# Side-chain substitutions in a minibinder against an antirepressor protein

The target is an antirepressor protein C-terminal domain-containing protein, and the sequence here may cover just one of its domains. The site consists of strands and loops bearing charged, polar and aromatic side chains.

Target sequence: MTTMARILQRPELPAHLTELAGDYPVSEAARLLSLDPAINIGRDQLFEAMADEDWITRGRDQRWHAYPESVTLGYLALRPGGEYETPYGVTKERPQIIHLTAAGIGEMHYRLGGSQQLALT

Starting minibinder, 69 residues: MSRRELALAIYKELQKLYDELGGNFSWEMFDSLEDLQDVIAKGKPYSYESIDGMKKWFLELYEEAKAAQ

The two are predicted to dock like this:
Amino acid sequence: MTTMARILQRPELPAHLTELAGDYPVSEAARLLSLDPAINIGRDQLFEAMADEDWITRGRDQRWHAYPESVTLGYLALRPGGEYETPYGVTKERPQIIHLTAAGIGEMHYRLGGSQQLALT
Amino acid sequence: MSRRELALAIYKELQKLYDELGGNFSWEMFDSLEDLQDVIAKGKPYSYESIDGMKKWFLELYEEAKAAQ
């Protein structure tokens, strides 16, 4: 109920965010968010903001890891990290790379206090 | 030296490396430690060639992870 009510009452996104599609690296998402003059956020600050919202967590492997529900809710997408071969004959897959979806950028805009760009402005 | 004995020796050297790197292993390094544990504890058929080779490879993974993030 609470999440549905917040979604239904959210302010209209600025035009530069309403036309986004697909998913974006964190650095590009930070740049797009910072086009809003109310938001001044770089790549590393956006990772921290996502961690503060419990979208991701920092592992001891020095990588950010997405919580599964952040992907299921459609805020984040995971891109392939590629494969590598071990010296003991096993092929392994590198960790997935976190991207923000268009929906995730919009949600983070709201959570960061982005400008309310309703038609009246 | 048996396969399990070499795996254990490698594991112990990599534990020292973990401490030397301030407790900072990448995901790939932890995942590879699990493979060593499985050889030691469960007899998985992975074969390692040397302690020094594995240390060198772990250091390469560590530098790769630092450069990426």

All structures and binding effects here are computed, not measured. Each variant is built on the baseline, the best design so far, and its substitutions carry forward only if it improves on that baseline. Substitutions always refer to the binder.

## 1. N24S/S50T

Introduce N24S/S50T and what you get is a predicted improvement in binding. The starting design cannot be placed reliably on the target, but this variant can. Its loop residue S24 makes no lasting contact, and T50 in helix 3 only grazes target Y88 and V90. These contacts do little to explain the gain, and neither substitution can be credited alone. Both enter the baseline.

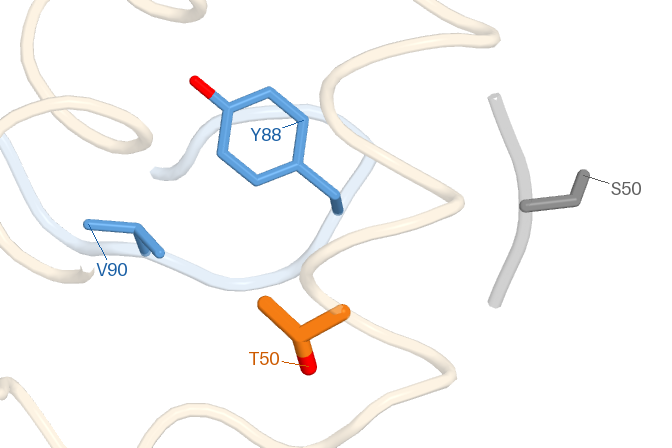
S50T near target Y88 and V90, with the old binder laid onto the new pose, the old side chain gray, the new one orange and target residues blue. Each close-up shows one of several predicted models, with close polar atoms joined by dashes; only those that persist from model to model count as bonds in the text.

## 2. F30H

Against the target, the F30H form is predicted to perform far worse than the baseline. F30 in helix 2 rests against target D61, whereas the histidine variant has no dependable binding mode. The position probably needs a larger or less polar ring.

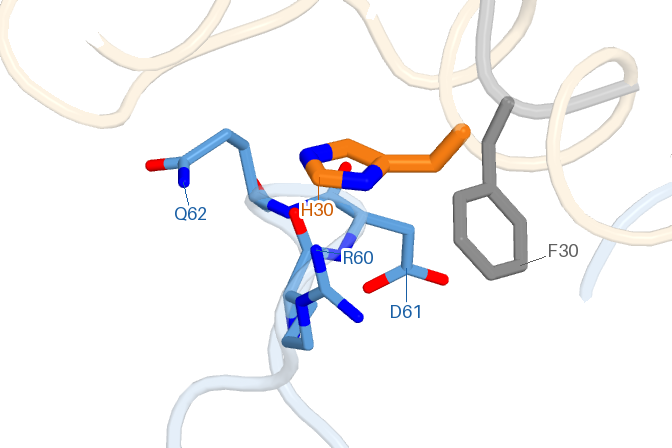
F30H near target R60, D61 and Q62, with the variant laid onto the baseline pose.

## 3. W57T

There is reason to expect that W57T makes binding neither stronger nor weaker. Threonine in helix 3 lies against target P87 and Y88, as tryptophan does. Binder T50 gains packing with Y88, while D31 and S32 lose backbone hydrogen bonds to it. The large ring seems dispensable here, but without a gain, W57 stays.

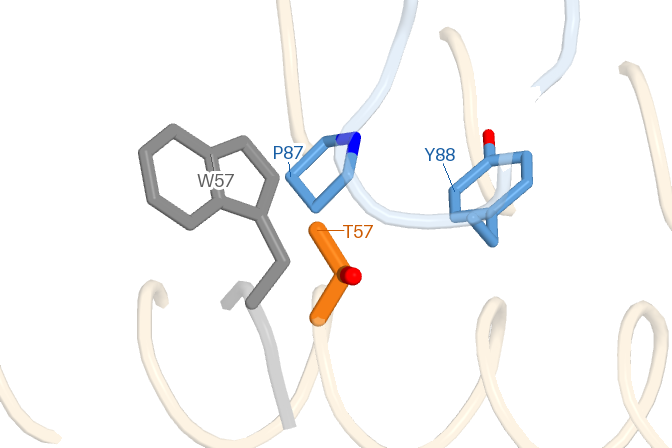
W57T beside target P87 and Y88.

## 4. Q15V

For Q15V, predicted binding is steady. Q15 in helix 1 only brushes target R60, and valine makes no persistent contact, so there is apparently little to lose.

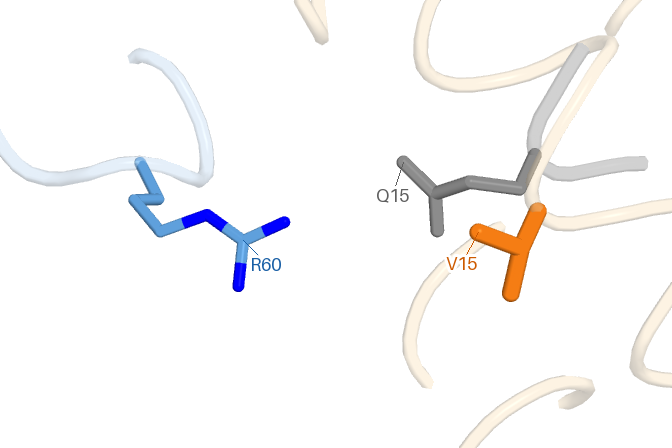
Q15V near target R60.

## 5. D35E/Y46A

Introduce D35E/Y46A and modelled binding declines. In the baseline, D35 in helix 2 hydrogen-bonds to target Y88, forms a salt bridge with K92 and packs against both, while the binder's loop residue Y46 covers target V90. The variant has no reliable placement. The longer acid may fit poorly, the missing ring may matter, or both.

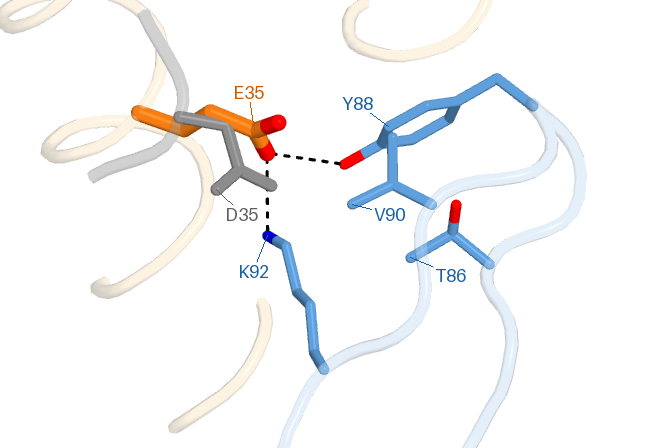
D35E among target T86, Y88, V90 and K92.

## 6. F25P/D31E

The F25P/D31E form is predicted to perform on a par with the baseline. Loop position 25 stays in marginal contact with the target. In helix 2, E31 trades the aspartate's hydrogen bonds to target Y84 and Y88 for a salt bridge with K92. Meanwhile, binder E34 loses its own bridge to K92, and F30 gains contact with target R60. The gains and losses may cancel.

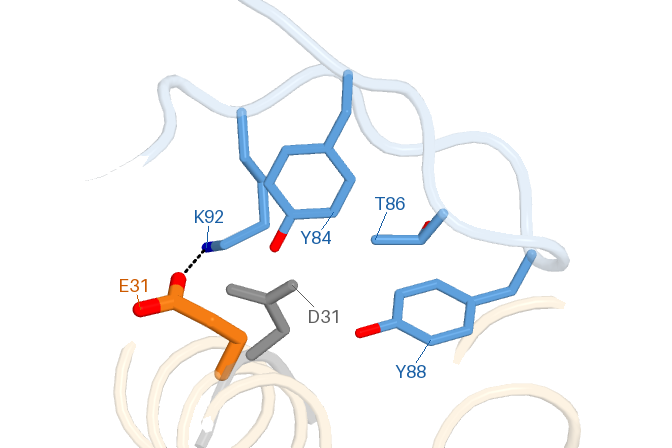
D31E among target Y84, T86, Y88 and K92.

## 7. G23S/T50S

There is reason to expect that G23S/T50S makes binding much weaker. The baseline's G23 makes a backbone hydrogen bond to target Q62, and T50 lightly touches target Y88 and V90; the variant cannot be positioned with confidence. Glycine may permit a loop shape that serine resists. However, S50 also occurs in the poorly placed starting design, so either substitution could be responsible.

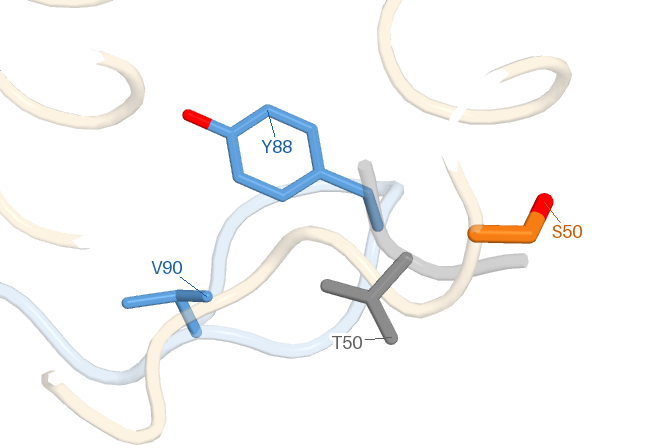
T50S near target Y88 and V90, with the variant superposed on the baseline pose.

## 8. W27F

For W27F, computed binding holds about level. Either ring in helix 2 sits against target R63, Y84, R94 and P95, which suggests that a smaller aromatic can do the same job. The baseline keeps W27.

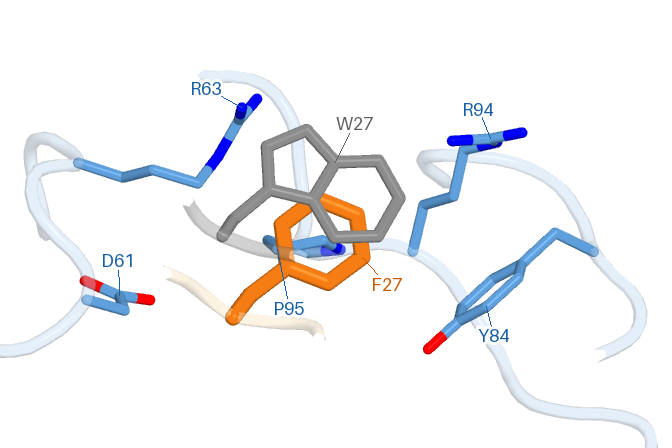
W27F among target D61, R63, Y84, R94 and P95.

## 9. F25A

Introduce F25A and the prediction is improved binding. F25 merely skims target R60, D61 and Q62, whereas alanine tucks against Q62. Elsewhere, binder Y18 gains a hydrogen bond to Q62, F30 packs against R60, and D31 forms a salt bridge with target R63, although some contacts with target Y88 and P95 disappear.

Removing bulk plausibly lets neighboring residues settle against the target. Proline is also smaller than phenylalanine, but it constrains the backbone and was tested only alongside D31E. A25 joins the baseline.

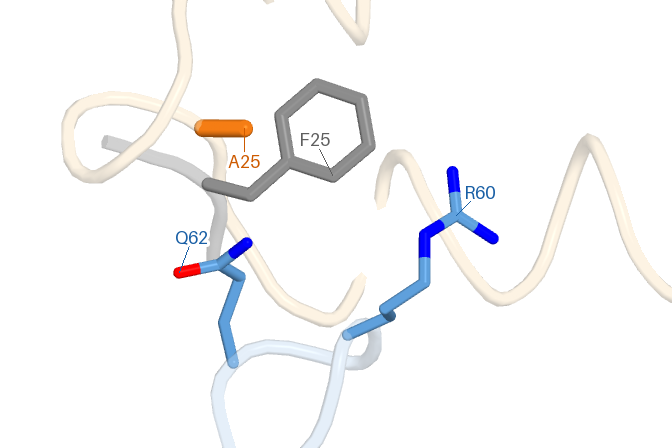
F25A beside target R60 and Q62.

## 10. G22Y/D35Y

Against the target, the G22Y/D35Y form is expected to fare far worse than the baseline. No trustworthy arrangement of the complex emerges. One tyrosine replaces a loop glycine at the edge of target Q62, and the other replaces the acid that engages target Y88 and K92. Crowding at either position, or the lost charge, could explain the result.

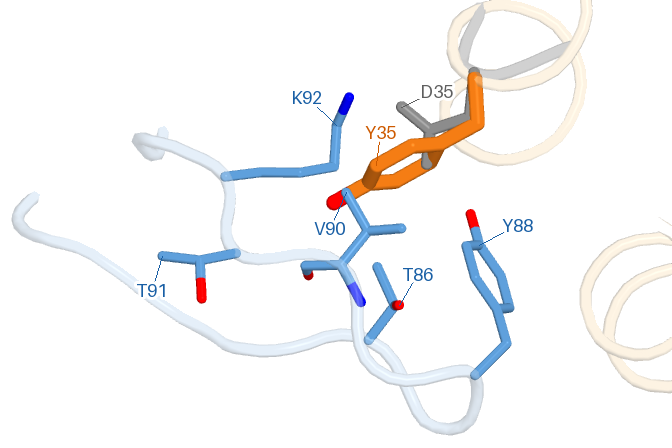
D35Y near target Y88, V90 and K92, with the variant laid onto the baseline pose.

## 11. Q15D/F30W

There is reason to expect that Q15D/F30W makes binding much stronger. Q15 has no stable partner, but D15 forms a salt bridge with target R60. W30 meets target R60 and D61, as phenylalanine does, with a broader ring. Binder Y18 also gains packing against R60, and W27 regains target P95.

A reasonable inference is that the arginine favors an opposite charge at its tip and aromatic surface alongside. Neutral valine at position 15 could supply no such charge. The separate contributions of the two substitutions are unknown, and both carry forward.

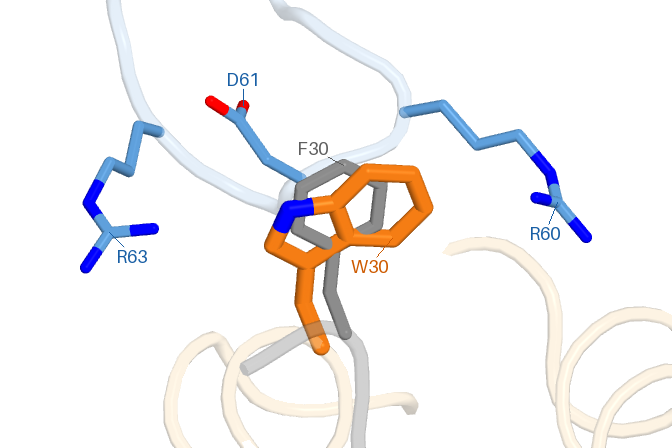
F30W beside target R60, D61 and R63.

## 12. G22T/W57F

For G22T/W57F, predicted binding is lower. T22 loses the backbone hydrogen bond that G22 now makes to target Q62. F57 keeps contact with target P87 and Y88 but gives up Y84 and T86, and the salt bridge from binder D31 to target R63 also goes. Since an earlier baseline tolerates W57T, suspicion falls more on G22T, though this variant does not isolate it.

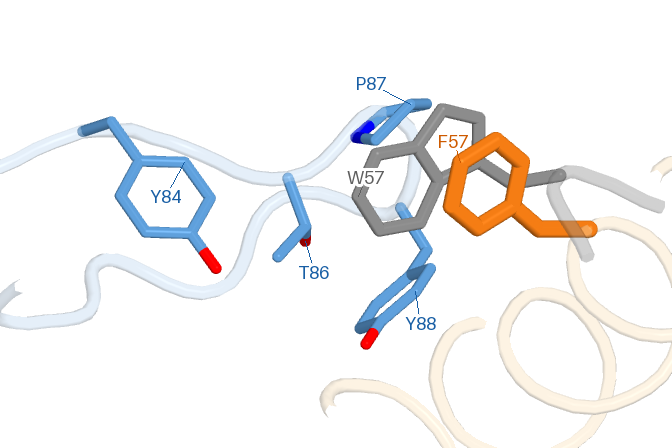
W57F beside target Y84, T86, P87 and Y88.

## 13. W27Q

Introduce W27Q and what you get is a decline in computed binding. Glutamine contacts target Q62 and R63, hydrogen-bonding to both, but abandons the ring's packing against Y84, R94 and P95. Read alongside the tolerated W27F, this suggests that aromatic coverage is worth more here than added hydrogen bonds.

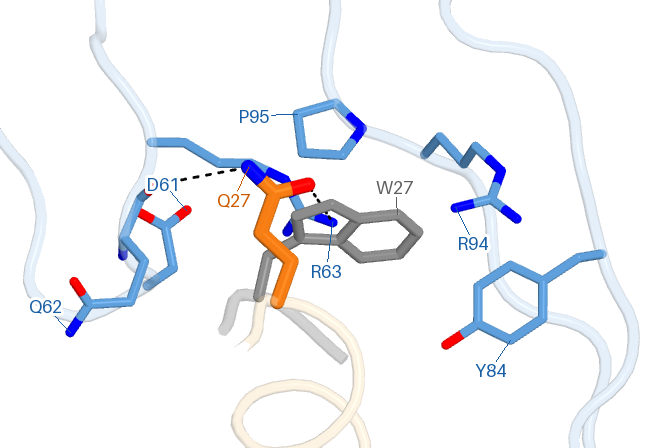
W27Q among target Q62, R63, Y84, R94 and P95.

## 14. D19P/D31E

The D19P/D31E form is predicted to perform far below the baseline. Binder D19 forms a salt bridge with target R60, and D31 engages target R63, Y84 and K92; once both are replaced, the binder's placement is uncertain. Proline removes a charge and may distort helix 1, making it the likelier cause. Still, the earlier tolerance of D31E predates the bridge to R63, so it may contribute too.

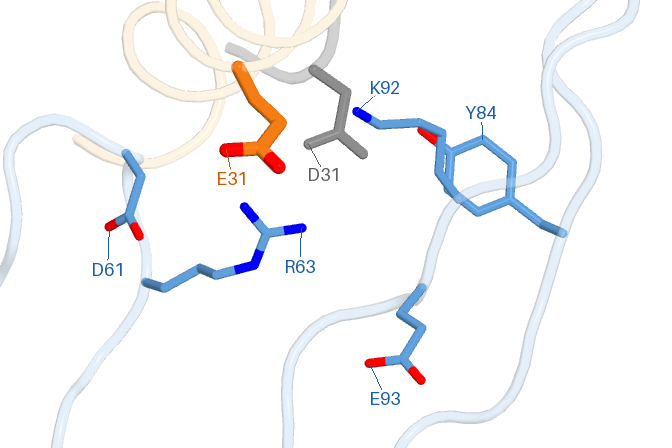
D31E near target R63, Y84 and K92, with the variant superposed on the baseline pose.

## 15. T50I

There is reason to expect that T50I weakens binding. T50 now packs against target Y88, while the larger isoleucine only brushes Y88 and V90. Binder D31 and S32 gain backbone hydrogen bonds to Y88, but G22 loses its bond to target Q62, and W27 loses target R94 and P95. The extra bulk may shift the binder across the site.

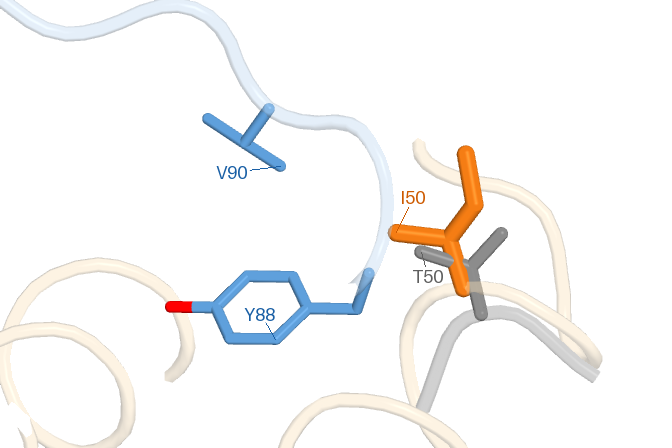
T50I beside target Y88 and V90.

## 16. Y18F/D31P

For Y18F/D31P, modelled binding is lower. Lacking the hydroxyl, F18 in helix 1 still leans on target R60 but loses hydrogen bonds to its backbone and to Q62. P31 retains packing with target K92 and gains a backbone hydrogen bond to Y88, but forfeits the R63 salt bridge and Y84 hydrogen bond. Binder W27 also loses much of its packing. Either substitution could account for the decline.

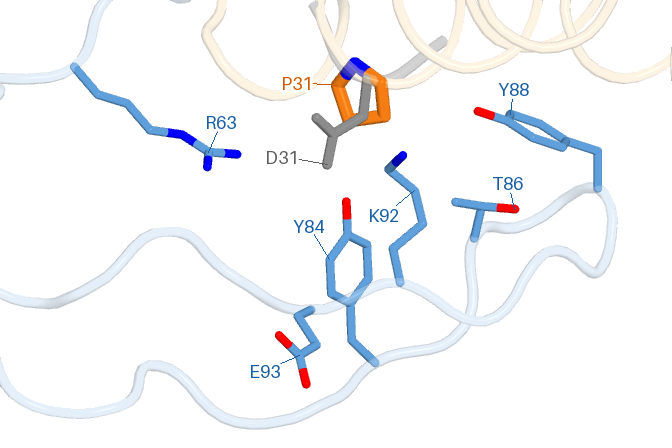
D31P among target R63, Y84, Y88 and K92.

## What this target wants from a binder

The best design is variant 11, which carries Q15D/N24S/F25A/F30W/S50T and is predicted to bind far better than the start, with a confidently modelled interface.

Final sequence: MSRRELALAIYKELDKLYDELGGSASWEMWDSLEDLQDVIAKGKPYSYETIDGMKKWFLELYEEAKAAQ

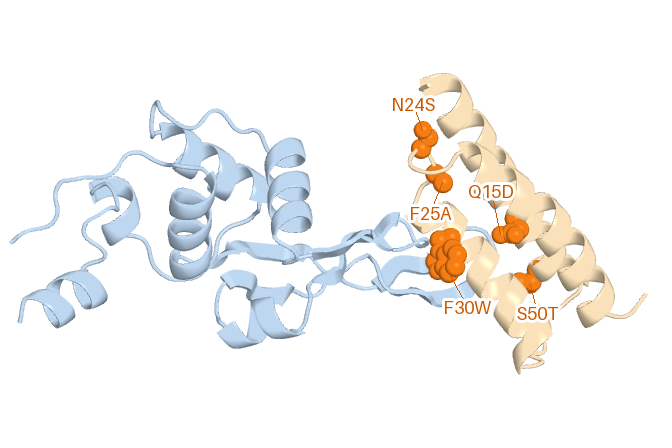
The final complex, with the target pale blue, the binder pale orange and side chains that differ from the start as orange spheres.

The predictions favor acids facing the target's basic residues: binder D15 and D19 at R60, D31 at R63, and E34 and D35 at K92. They also favor aromatic surface nearby, with binder Y18 and W30 against target R60, and tryptophan or phenylalanine at position 27 against target R63, Y84, R94 and P95.

Small residues appear to suit the binder loop beside target Q62, most clearly A25 and probably G22 and G23. Binder T50, M54 and W57 gather around target Y88, while Y46 covers target V90. Position 50 favors threonine over isoleucine, whereas position 57 seems more permissive.

The predictions argue against histidine at binder position 30 and glutamine at 27. More tentatively, since the evidence comes from paired substitutions, they discourage prolines within the helices, replacing the loop glycines, and disturbing D35 or Y46.